Binding a loop-rich surface of flavin reductase with a nanobody

A protein surface made largely of loops poses a mixed chemical problem. Exposed backbone groups and charges give up water when a binder covers them and need new partners, while the nonpolar patches between them call for a close fit. Such a surface on flavin reductase from Limosilactobacillus was the target here. All structures and binding effects described below came from computation, not measurement.

Target sequence: MNNLHSFTSDQLSTSDNYKLLSGLIIPRTIAWVSTLNEDGSVNLAPFSFFSSVPSSRPLITLGIGNKETGVPKDTVRNLLREKEGVVHIPNKDDLVTLNATSATIPYGQSEVTEQELNLVPSNVIKTPALATSRVRLETKLYKEVVVNDHTGKQDASVLLLEVVNYSIDPKIVDDRYYTNITQLDPLIRLSGPNYGHLYDIYSYDRPDHESQPS

Starting nanobody sequence: QVQLVETGGGLVQAGGSLRLSCAASGRTFSDYFIAWFRQAPGTEREFVALILWNGKTYYADSVKGRFVISRDNDKNMAYLQMNSLKSEDTAIYYCGAPTYVTKRGDKILSNVLYWGQGTQVTVSS

Modelled complex:
Amino acid sequence: MNNLHSFTSDQLSTSDNYKLLSGLIIPRTIAWVSTLNEDGSVNLAPFSFFSSVPSSRPLITLGIGNKETGVPKDTVRNLLREKEGVVHIPNKDDLVTLNATSATIPYGQSEVTEQELNLVPSNVIKTPALATSRVRLETKLYKEVVVNDHTGKQDASVLLLEVVNYSIDPKIVDDRYYTNITQLDPLIRLSGPNYGHLYDIYSYDRPDHESQPS
Amino acid sequence: QVQLVETGGGLVQAGGSLRLSCAASGRTFSDYFIAWFRQAPGTEREFVALILWNGKTYYADSVKGRFVISRDNDKNMAYLQMNSLKSEDTAIYYCGAPTYVTKRGDKILSNVLYWGQGTQVTVSS
């Protein structure tokens, strides 16, 4: 008989749809993003709706929900204004500090972790980077895709960021640009409060199929 | 590798004015914060004024209303106009390029990567 549970998305609340999407689409990579506030201070926050775009441009995407309808998160506000930011790839040693930077706090009160973090200048952009980070992607804003709720008000953004500089620990990438997966050891977001790391890694060659060009 | 050079120091009577200049060699001056610091003998170097890439300015309480920081990004120059000078303003003045501001301001000195050689300002009473 049928043993799959079936739900239409319009019968579920916003919260229940989010639980299903964020719980089923795992593991998720984490972008730990630094951006400049207007007063010259640095905002730092993690985002797990993060991917690359396979194009001729070195693009990444970040999906970021608003604090509330019409009110973007500080990271989005700063990226739209300054057109730049630094994306860091965290590992498990970053977990406690990263989780502290994910705290939801009132607007203008995001200083909880600033005094414990050391920052260094970036190579190309003016936005500083985490001194302890091993992988830094300096980015420029390429495009924003506005996402509206059912009333036509913005409630999220999808940001395309173009990478303009890589700074990478030499243990993580070789001189032919291949990544050492176990040295990278990325922190992974799972459902709810859960995080993980890569465990079993399997390697298979792609089938050779010259009659089917992409 | 940015080099910063301060000029404009000298001897001035209390109540007088001086204008300091900070010239940068290299490029990307428009991307950096530019700050002035000062150090009197036997003291720690202290913050005086800061100007951000976007033109926003900050001043130490001891100089507010008397000093004005400015920048000319086309010429890679920053300026400190010092008015109503007091004997306690006597110090070596340094131009620096900090990378960020903490909201409390207490780490600005430690995040300066590029310093000038300094220029002496002496205010006689």
């Amino acid at each position: 008989m049928n043993n799959l549970h079936s739900f239409t998305s319009d019968q579920l609340s916003t919260s229940d749809n989010y639980k299903l999407l964020s719980g089923l689409i795992i593991p998720r990579t984490i972008a730990w993003v630094s951006t400049l506030n207007e007063d010259g201070s640095v905002n730092l926050a993690p985002f797990s709706f993060f991917s690359s775009v396979p194009s001729s441009r070195p693009l990444i995407t970040l999906g970021i929900g608003n604090k509330e309808t019409g009110v973007p998160k500080d990271t989005v506000r700063n990226l739209l204004r300054e057109k730049e930011g630094v994306v860091h790839i965290p590992n498990k040693d970053d977990l406690v500090t990263l989780n502290a930077t994910s705290a939801t706090i009132p607007y203008g009160q995001s200083e909880v972790t600033e005094q414990e973090l050391n920052l260094v200048p970036s190579n190309v952009i003016k936005t500083p980077a985490l001194a302890t980070s091993r992988v830094r992607l300096e980015t420029k804003l390429y495009k924003e895709v506005v996402v509206n709720d059912h009333t036509g008000k913005q409630d999220a953004s999808v940001l395309l960021l173009e990478v303009v500089n890589y700074s990478i620990d030499p243990k993580i990438v070789d001189d032919r640009y291949y990544t050492n997966i176990t040295q990278l050891d990325p922190l992974i977001r799972l459902s709810g409060p859960n995080y993980g790391h890569l465990y079993d890694i399997y390697s298979y060659d792609r089938p050779d199929h010259e009659s089917q060009p992409s | 590798q940015v080099q910063l050079v301060e000029t404009g120091g000298g001897l001035v009577q209390a109540g007088g004015s001086l204008r300091l200049s900070c010239a940068a060699s290299g490029r990307t001056f428009s991307d950096y914060f530019i700050a002035w610091f000062r150090q009197a003998p036997g003291t720690e170097r202290e913050f005086v004024a800061l100007i951000l890439w976007n033109g926003k300015t900050y001043y130490a309480d001891s100089v507010k209303g008397r000093f004005v920081i400015s920048r000319d990004n086309d010429k890679n120059m920053a300026y400190l106009q010092m008015n109503s000078l007091k004997s306690e303003d006597t110090a070596i003045y340094y131009c620096g390029a900090p990378t960020y501001v903490t909201k409390r301001g207490d780490k600005i000195l430690s995040n300066v990567l590029y310093w000038g050689q300094g220029t002496q300002v002496t205010v006689s009473s």

Both chains were numbered sequentially, without an antibody numbering scheme. On the target, the site included the acidic E38–D39 loop with neighboring G40, nonpolar L36 and V42, helical E82, and a long loop from L117 to P128. Substitutions always refer to the nanobody, and each design was compared with the parent sequence, meaning the best one up to that point.

The first design was Y58F+L113Q. In CDR2, Y58 had rested against target D39 and hydrogen-bonded to its backbone, while L113 in CDR3 lay against target P121. Predicted binding after these substitutions was weaker. No reliable pose emerged. Phenylalanine lacks the tyrosine hydroxyl and glutamine is a polar partner for a proline ring, so either could have been responsible.

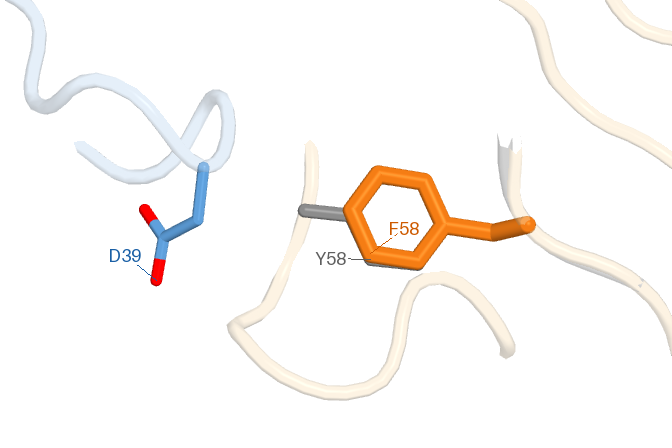
Y58F overlaid on the parent pose near target D39, with the old side chain gray, the new one orange and target residues blue. These views use one predicted model apiece and draw its polar contacts as dashes; only those that persist from model to model count as bonds in the text.

In K56R+T102D, the CDR2 lysine had only grazed target E38 and D39, and the CDR3 threonine had no lasting contact. Applied to the parent sequence, the pair was predicted to favor binding, and it was carried forward. R56 packed against target D39, and D102 brushed target T113. Arginine's broad, positive guanidinium group plausibly suited the acidic loop, although its contribution was not isolated.

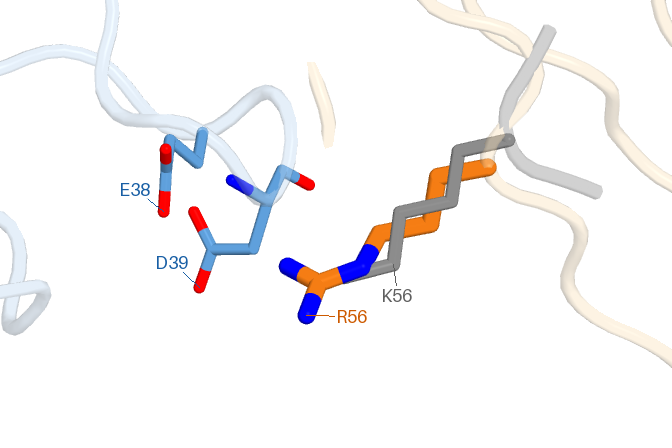
K56R beside target E38 and D39.

Next came D31N+W53H. D31 in CDR1 had leaned on target K126. W53 in CDR2 had spanned target L36, G40, E82 and K126, hydrogen-bonding to E82. When the pair was modeled, the complex was greatly destabilized. Its pose was uncertain, but a smaller ring and the removal of a negative charge beside the target lysine were both possible causes.

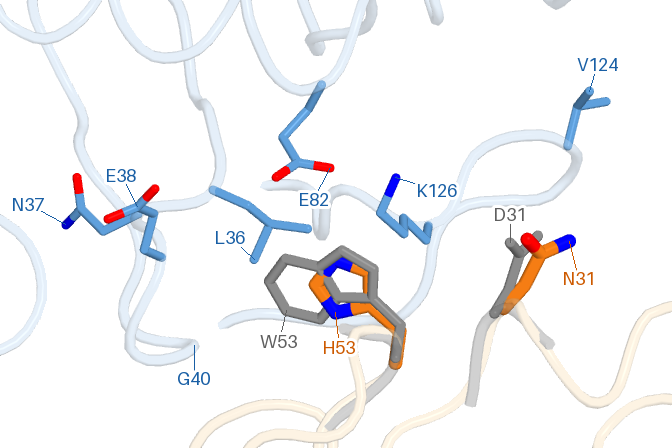
D31N+W53H overlaid on the parent pose near target L36, E82, V124 and K126.

T28N altered a CDR1 residue that had no persistent target contact. This design was expected to bind about as well as the parent sequence, which was retained. N28 just reached target V124, while binder R27 lost its hydrogen bond to the backbone of target S122. The two differences may have offset each other.

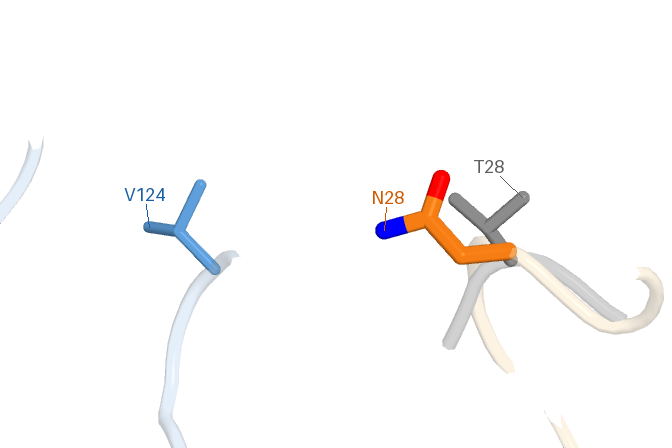
T28N beside target V124.

R27N+D31N+F33W+W53L involved both CDR1 and CDR2. R27 had bonded to the backbone of target S122, D31 had touched target K126, F33 had covered target G40, and W53 had reached from target L36 to E82 and K126. The computed consequence for complex formation was a large loss. With no dependable pose, the cause could not be assigned, though leucine could not have supplied the tryptophan's hydrogen bond to E82.

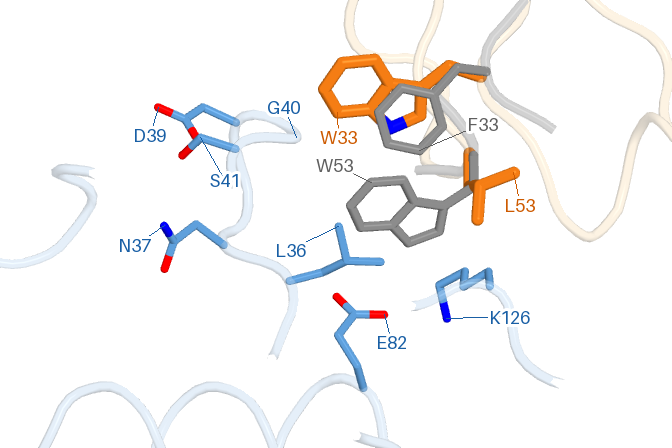
F33W and W53L overlaid on the parent pose near target L36, G40, E82 and K126.

L52Q+Y58K replaced two CDR2 residues that had packed on target D39, with Y58 also bonding to its backbone. Predicted affinity fell sharply, and the design could not be placed with confidence. Adding a positive charge near the acidic loop was apparently not enough, perhaps because two flexible polar chains reproduced the original packing poorly.

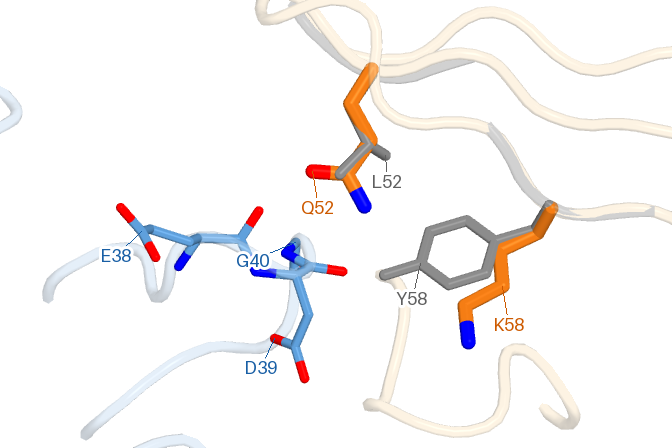
L52Q+Y58K overlaid on the parent pose near target E38, D39 and G40.

D31N+D106R removed two aspartates, the first in contact with target K126 and the second, in CDR3, without a regular partner. Binding after these substitutions was predicted to be much weaker. No trustworthy pose was available to show which of them mattered.

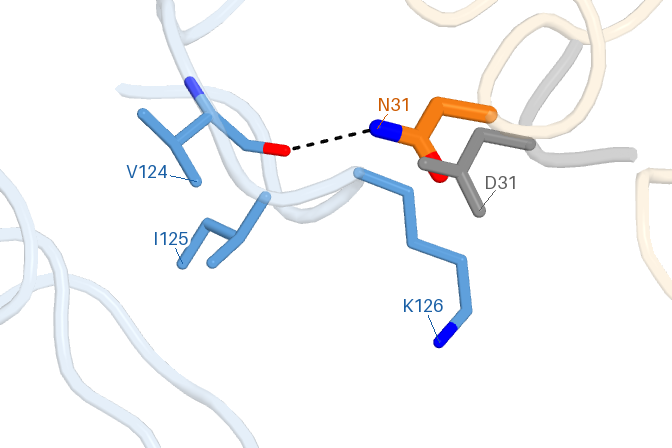
D31N beside target V124, I125 and K126.

In R56K+G105R+D106R+L109E, only R56 had made a steady contact, against target D39, and the other positions lay in CDR3. Applied to the parent sequence, the set disfavored binding in the model and left the pose unresolved. Giving up the arginine packing may have contributed, as may losing a glycine, which allows backbone angles that other residues resist.

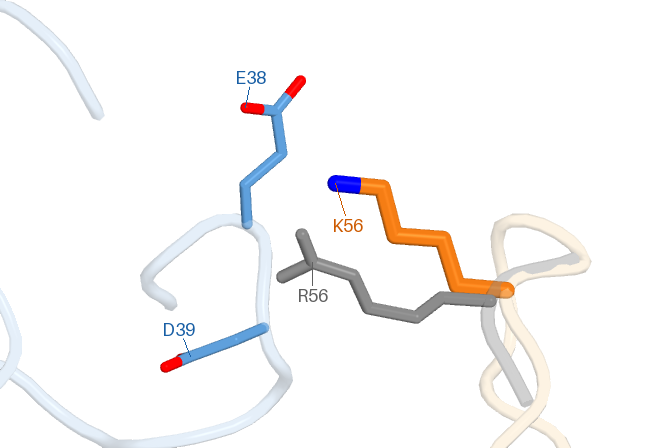
R56K beside target E38 and D39.

W53H was then tested alone, replacing the ring that touched target L36, G40, E82 and K126. The modeled complex was strongly destabilized. Although the pose was unreliable, the loss could now be assigned to this position. Histidine can donate a hydrogen bond, but it was probably too small to span the same surface.

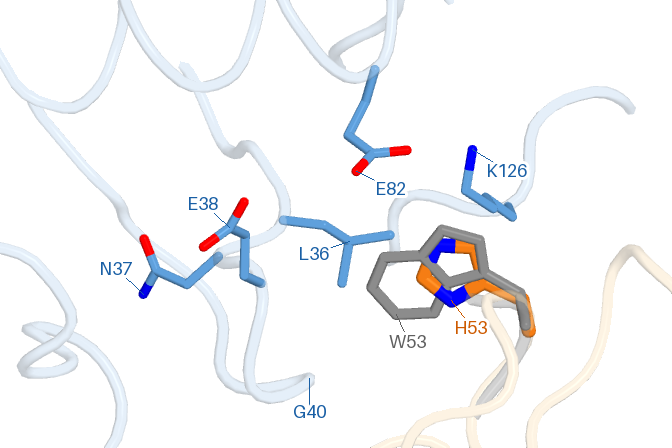
W53H overlaid on the parent pose near target L36, G40, E82 and K126.

D31N+T99V changed the aspartate against target K126 and a CDR3 threonine against target P121 and P128. This design was expected to bind far more weakly than the parent sequence. It gave no credible pose, so contacts offered no explanation.

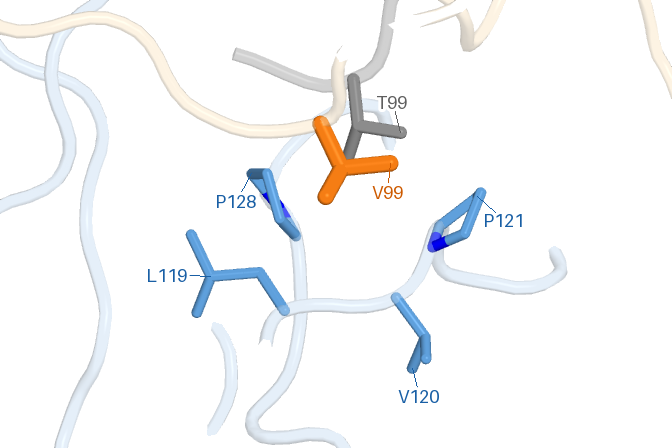
T99V beside target L119, P121 and P128.

D31N by itself removed the charge next to target K126 while keeping nearly the same shape. The predicted consequence for complex formation was a loss, again without a well-defined pose. In this parent sequence, attraction between aspartate and lysine may have helped to hold CDR1 in place.

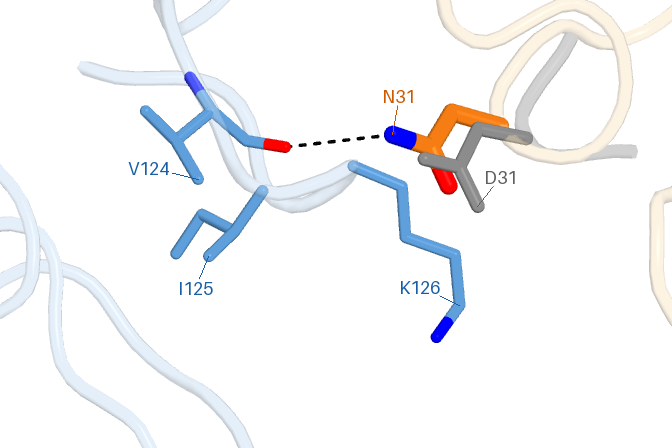
D31N near target V124, I125 and K126.

T99V+D106R combined substitutions at the threonine lying on target P121 and P128 and at the aspartate with no steady partner. Predicted affinity rose, and this design became the parent sequence. V99 kept both proline contacts, while R106 did not engage the target. Exchanging a hydroxyl for a methyl group plausibly suited the nonpolar rings, though the altered charge at 106 could also have helped. Each substitution had earlier lost ground in company with D31N, which showed how a combination can hide a useful change.

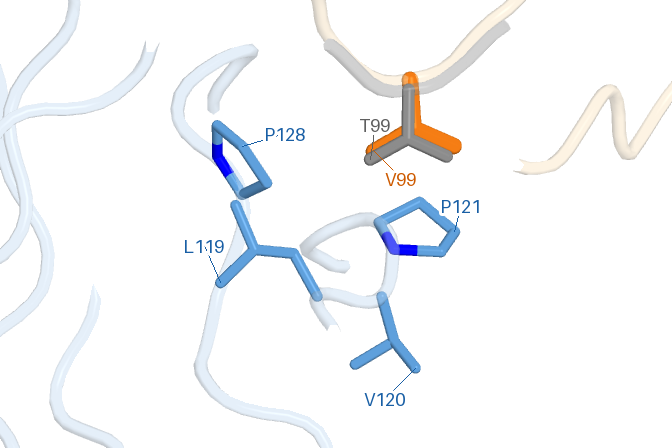
T99V near target L119, P121 and P128.

D31N+W53H was tried on this new parent sequence, again replacing the aspartate at target K126 and the tryptophan reaching target L36 and E82. Predicted binding after the pair was much weaker. No convincing pose was found, and the CDR3 changes evidently did not compensate.

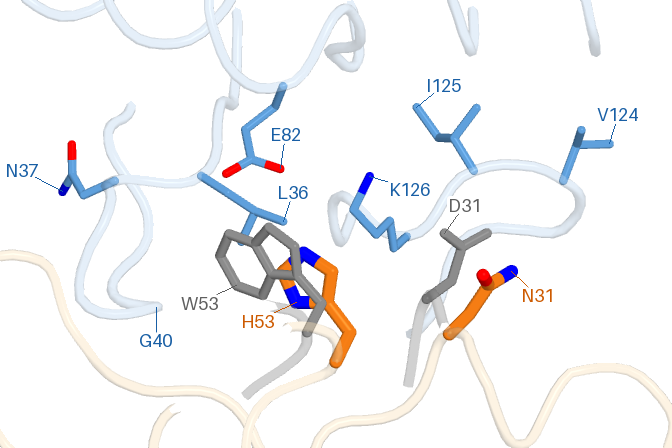
D31N+W53H among target L36, E82, V124 and K126.

The next design was T28N+P98L+V101I+N111R. T28 and P98 had no stable contacts, and N111 had skimmed target L119. V101 in CDR3 had packed on target G40 and shared a backbone-to-backbone hydrogen bond with it. Applied to the parent sequence, the set was computed to favor binding and was kept. I101 preserved the G40 interactions, N28 lightly touched target N123 and V124, and neither L98 nor R111 held a contact. Elsewhere, binder Y100 gained a hydrogen bond to the backbone of target L119, R56 gained packing on target E38, and W53 eased off target G40. The benefit may have come indirectly from resettled loops, and no single substitution could be credited.

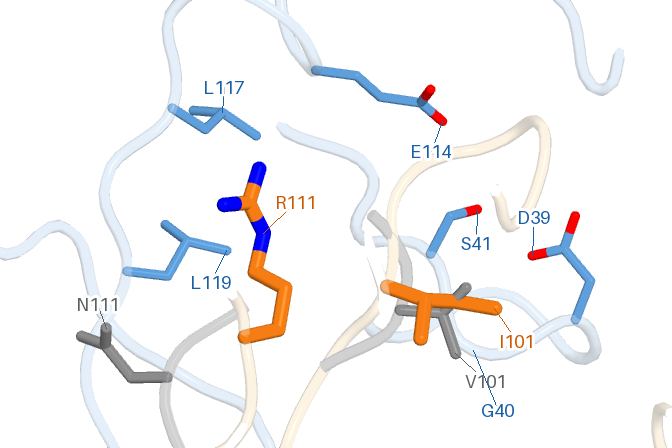
V101I and N111R near target G40, S41, E114 and L119.

W53H was revisited when the tryptophan lay against target L36, E38, E82 and K126, still bonded to E82. When it was modeled, the complex was severely destabilized. The pose shifted, H53 retained only the K126 contact, and binder R56 lost its packing on target E38. This suggested that the large indole ring also positioned the rest of CDR2.

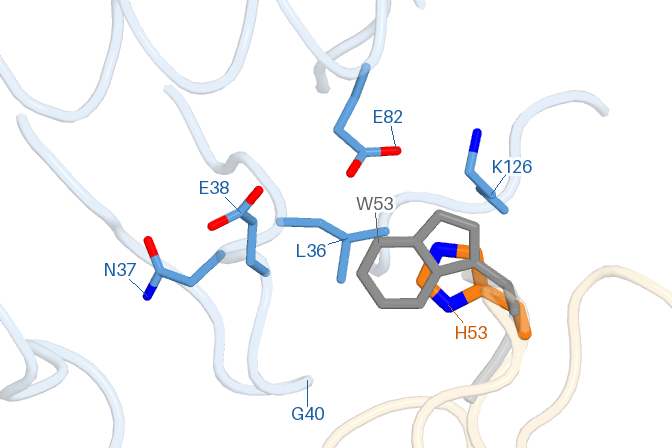
W53H among target L36, E38, E82 and K126.

D31N was also revisited, with the aspartate still resting on target K126. The design was expected to bind more strongly than the parent sequence, and replaced it. N31 kept the K126 contact and hydrogen-bonded to the backbone of target V124, while binder N28 gained a bond to the backbone of target N123. An amide can donate a hydrogen bond where a carboxylate cannot. Since the same substitution had been unfavorable earlier, the intervening changes, possibly including N28, seemed to have let CDR1 make use of that ability.

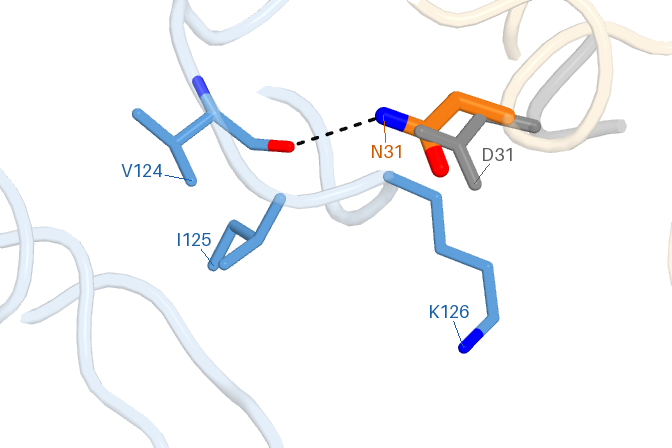
D31N alongside target V124, I125 and K126.

L52M exchanged the branched leucine on target D39 for a longer, unbranched chain. The computed consequence for complex formation was a loss. M52 reached target G40 as well as D39, and binder R56 gained a hydrogen bond to the backbone of target E38. However, binder W53 lost its E38 packing and its bond to E82, and binder N54 lost its bond to the E38 backbone. Methionine probably disturbed neighbors whose contacts were worth more than those it added.

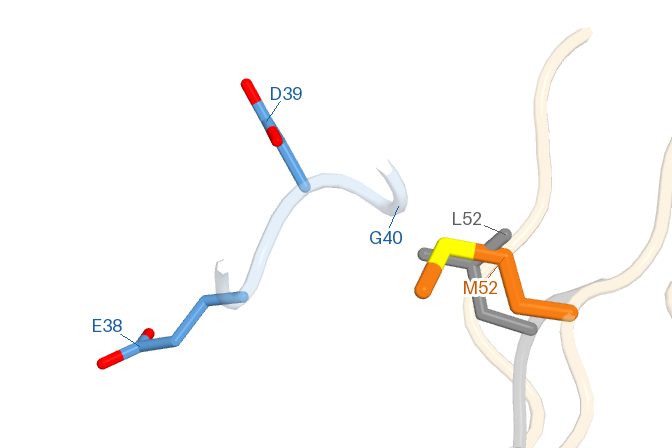
L52M beside target E38, D39 and G40.

In N31T+D102S, the asparagine had bonded to the backbone of target V124 and packed on target K126, while the aspartate had only grazed target S41. Predicted affinity dropped, so the parent sequence stood. T31 kept the packing but lacked the hydrogen bond, and S102 made slight contact with target S41 and E114. Threonine's shorter reach was a likely cause, though the substitutions were not separated.

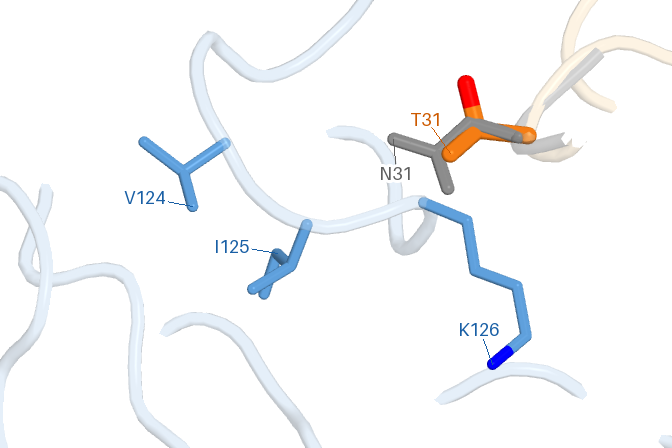
N31T beside target V124, I125 and K126.

The best design overall was therefore T28N+D31N+K56R+P98L+T99V+V101I+T102D+D106R+N111R. It was predicted to bind far better than the starting nanobody, with a confidently modeled interface.

Final nanobody sequence: QVQLVETGGGLVQAGGSLRLSCAASGRNFSNYFIAWFRQAPGTEREFVALILWNGRTYYADSVKGRFVISRDNDKNMAYLQMNSLKSEDTAIYYCGALVYIDKRGRKILSRVLYWGQGTQVTVSS

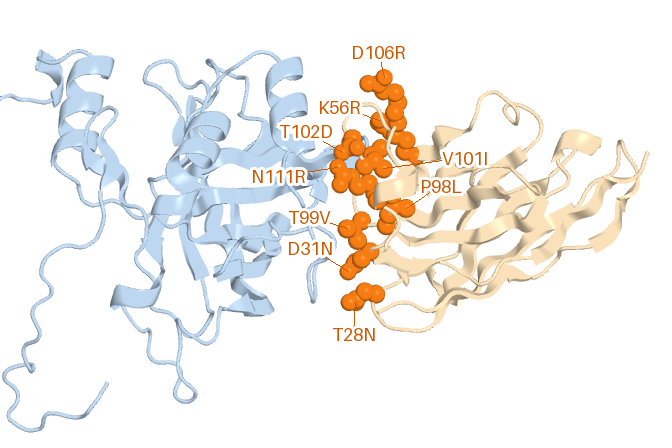
The whole final complex, with the target pale blue, the binder pale orange and side chains that differ from the start as orange spheres.

Above all, the predictions favored a large aromatic hydrogen-bond donor at binder position 53, where tryptophan covered target L36, E38, G40 and K126 and bonded to E82. Around the target's acidic loop, they favored a branched leucine at 52 and arginine at 56, with binder N54 and Y58 satisfying the backbone. Binder F33 and I101 covered target G40, and binder K103 formed a salt bridge with target D39, although N54 and K103 were never varied.

Along the target's long loop, the preferred design placed nonpolar or aromatic side chains, V99, Y100 and L113, against the patch formed by target L119, P121 and P128. Asparagines at binder positions 28 and 31 bonded to the backbone of target N123 and V124, but N31 was favored only after other substitutions were in place. The predictions argued against shrinking W53 or lengthening L52 and, less directly because the changes came in pairs, against removing the Y58 hydroxyl, making 113 polar or shortening N31.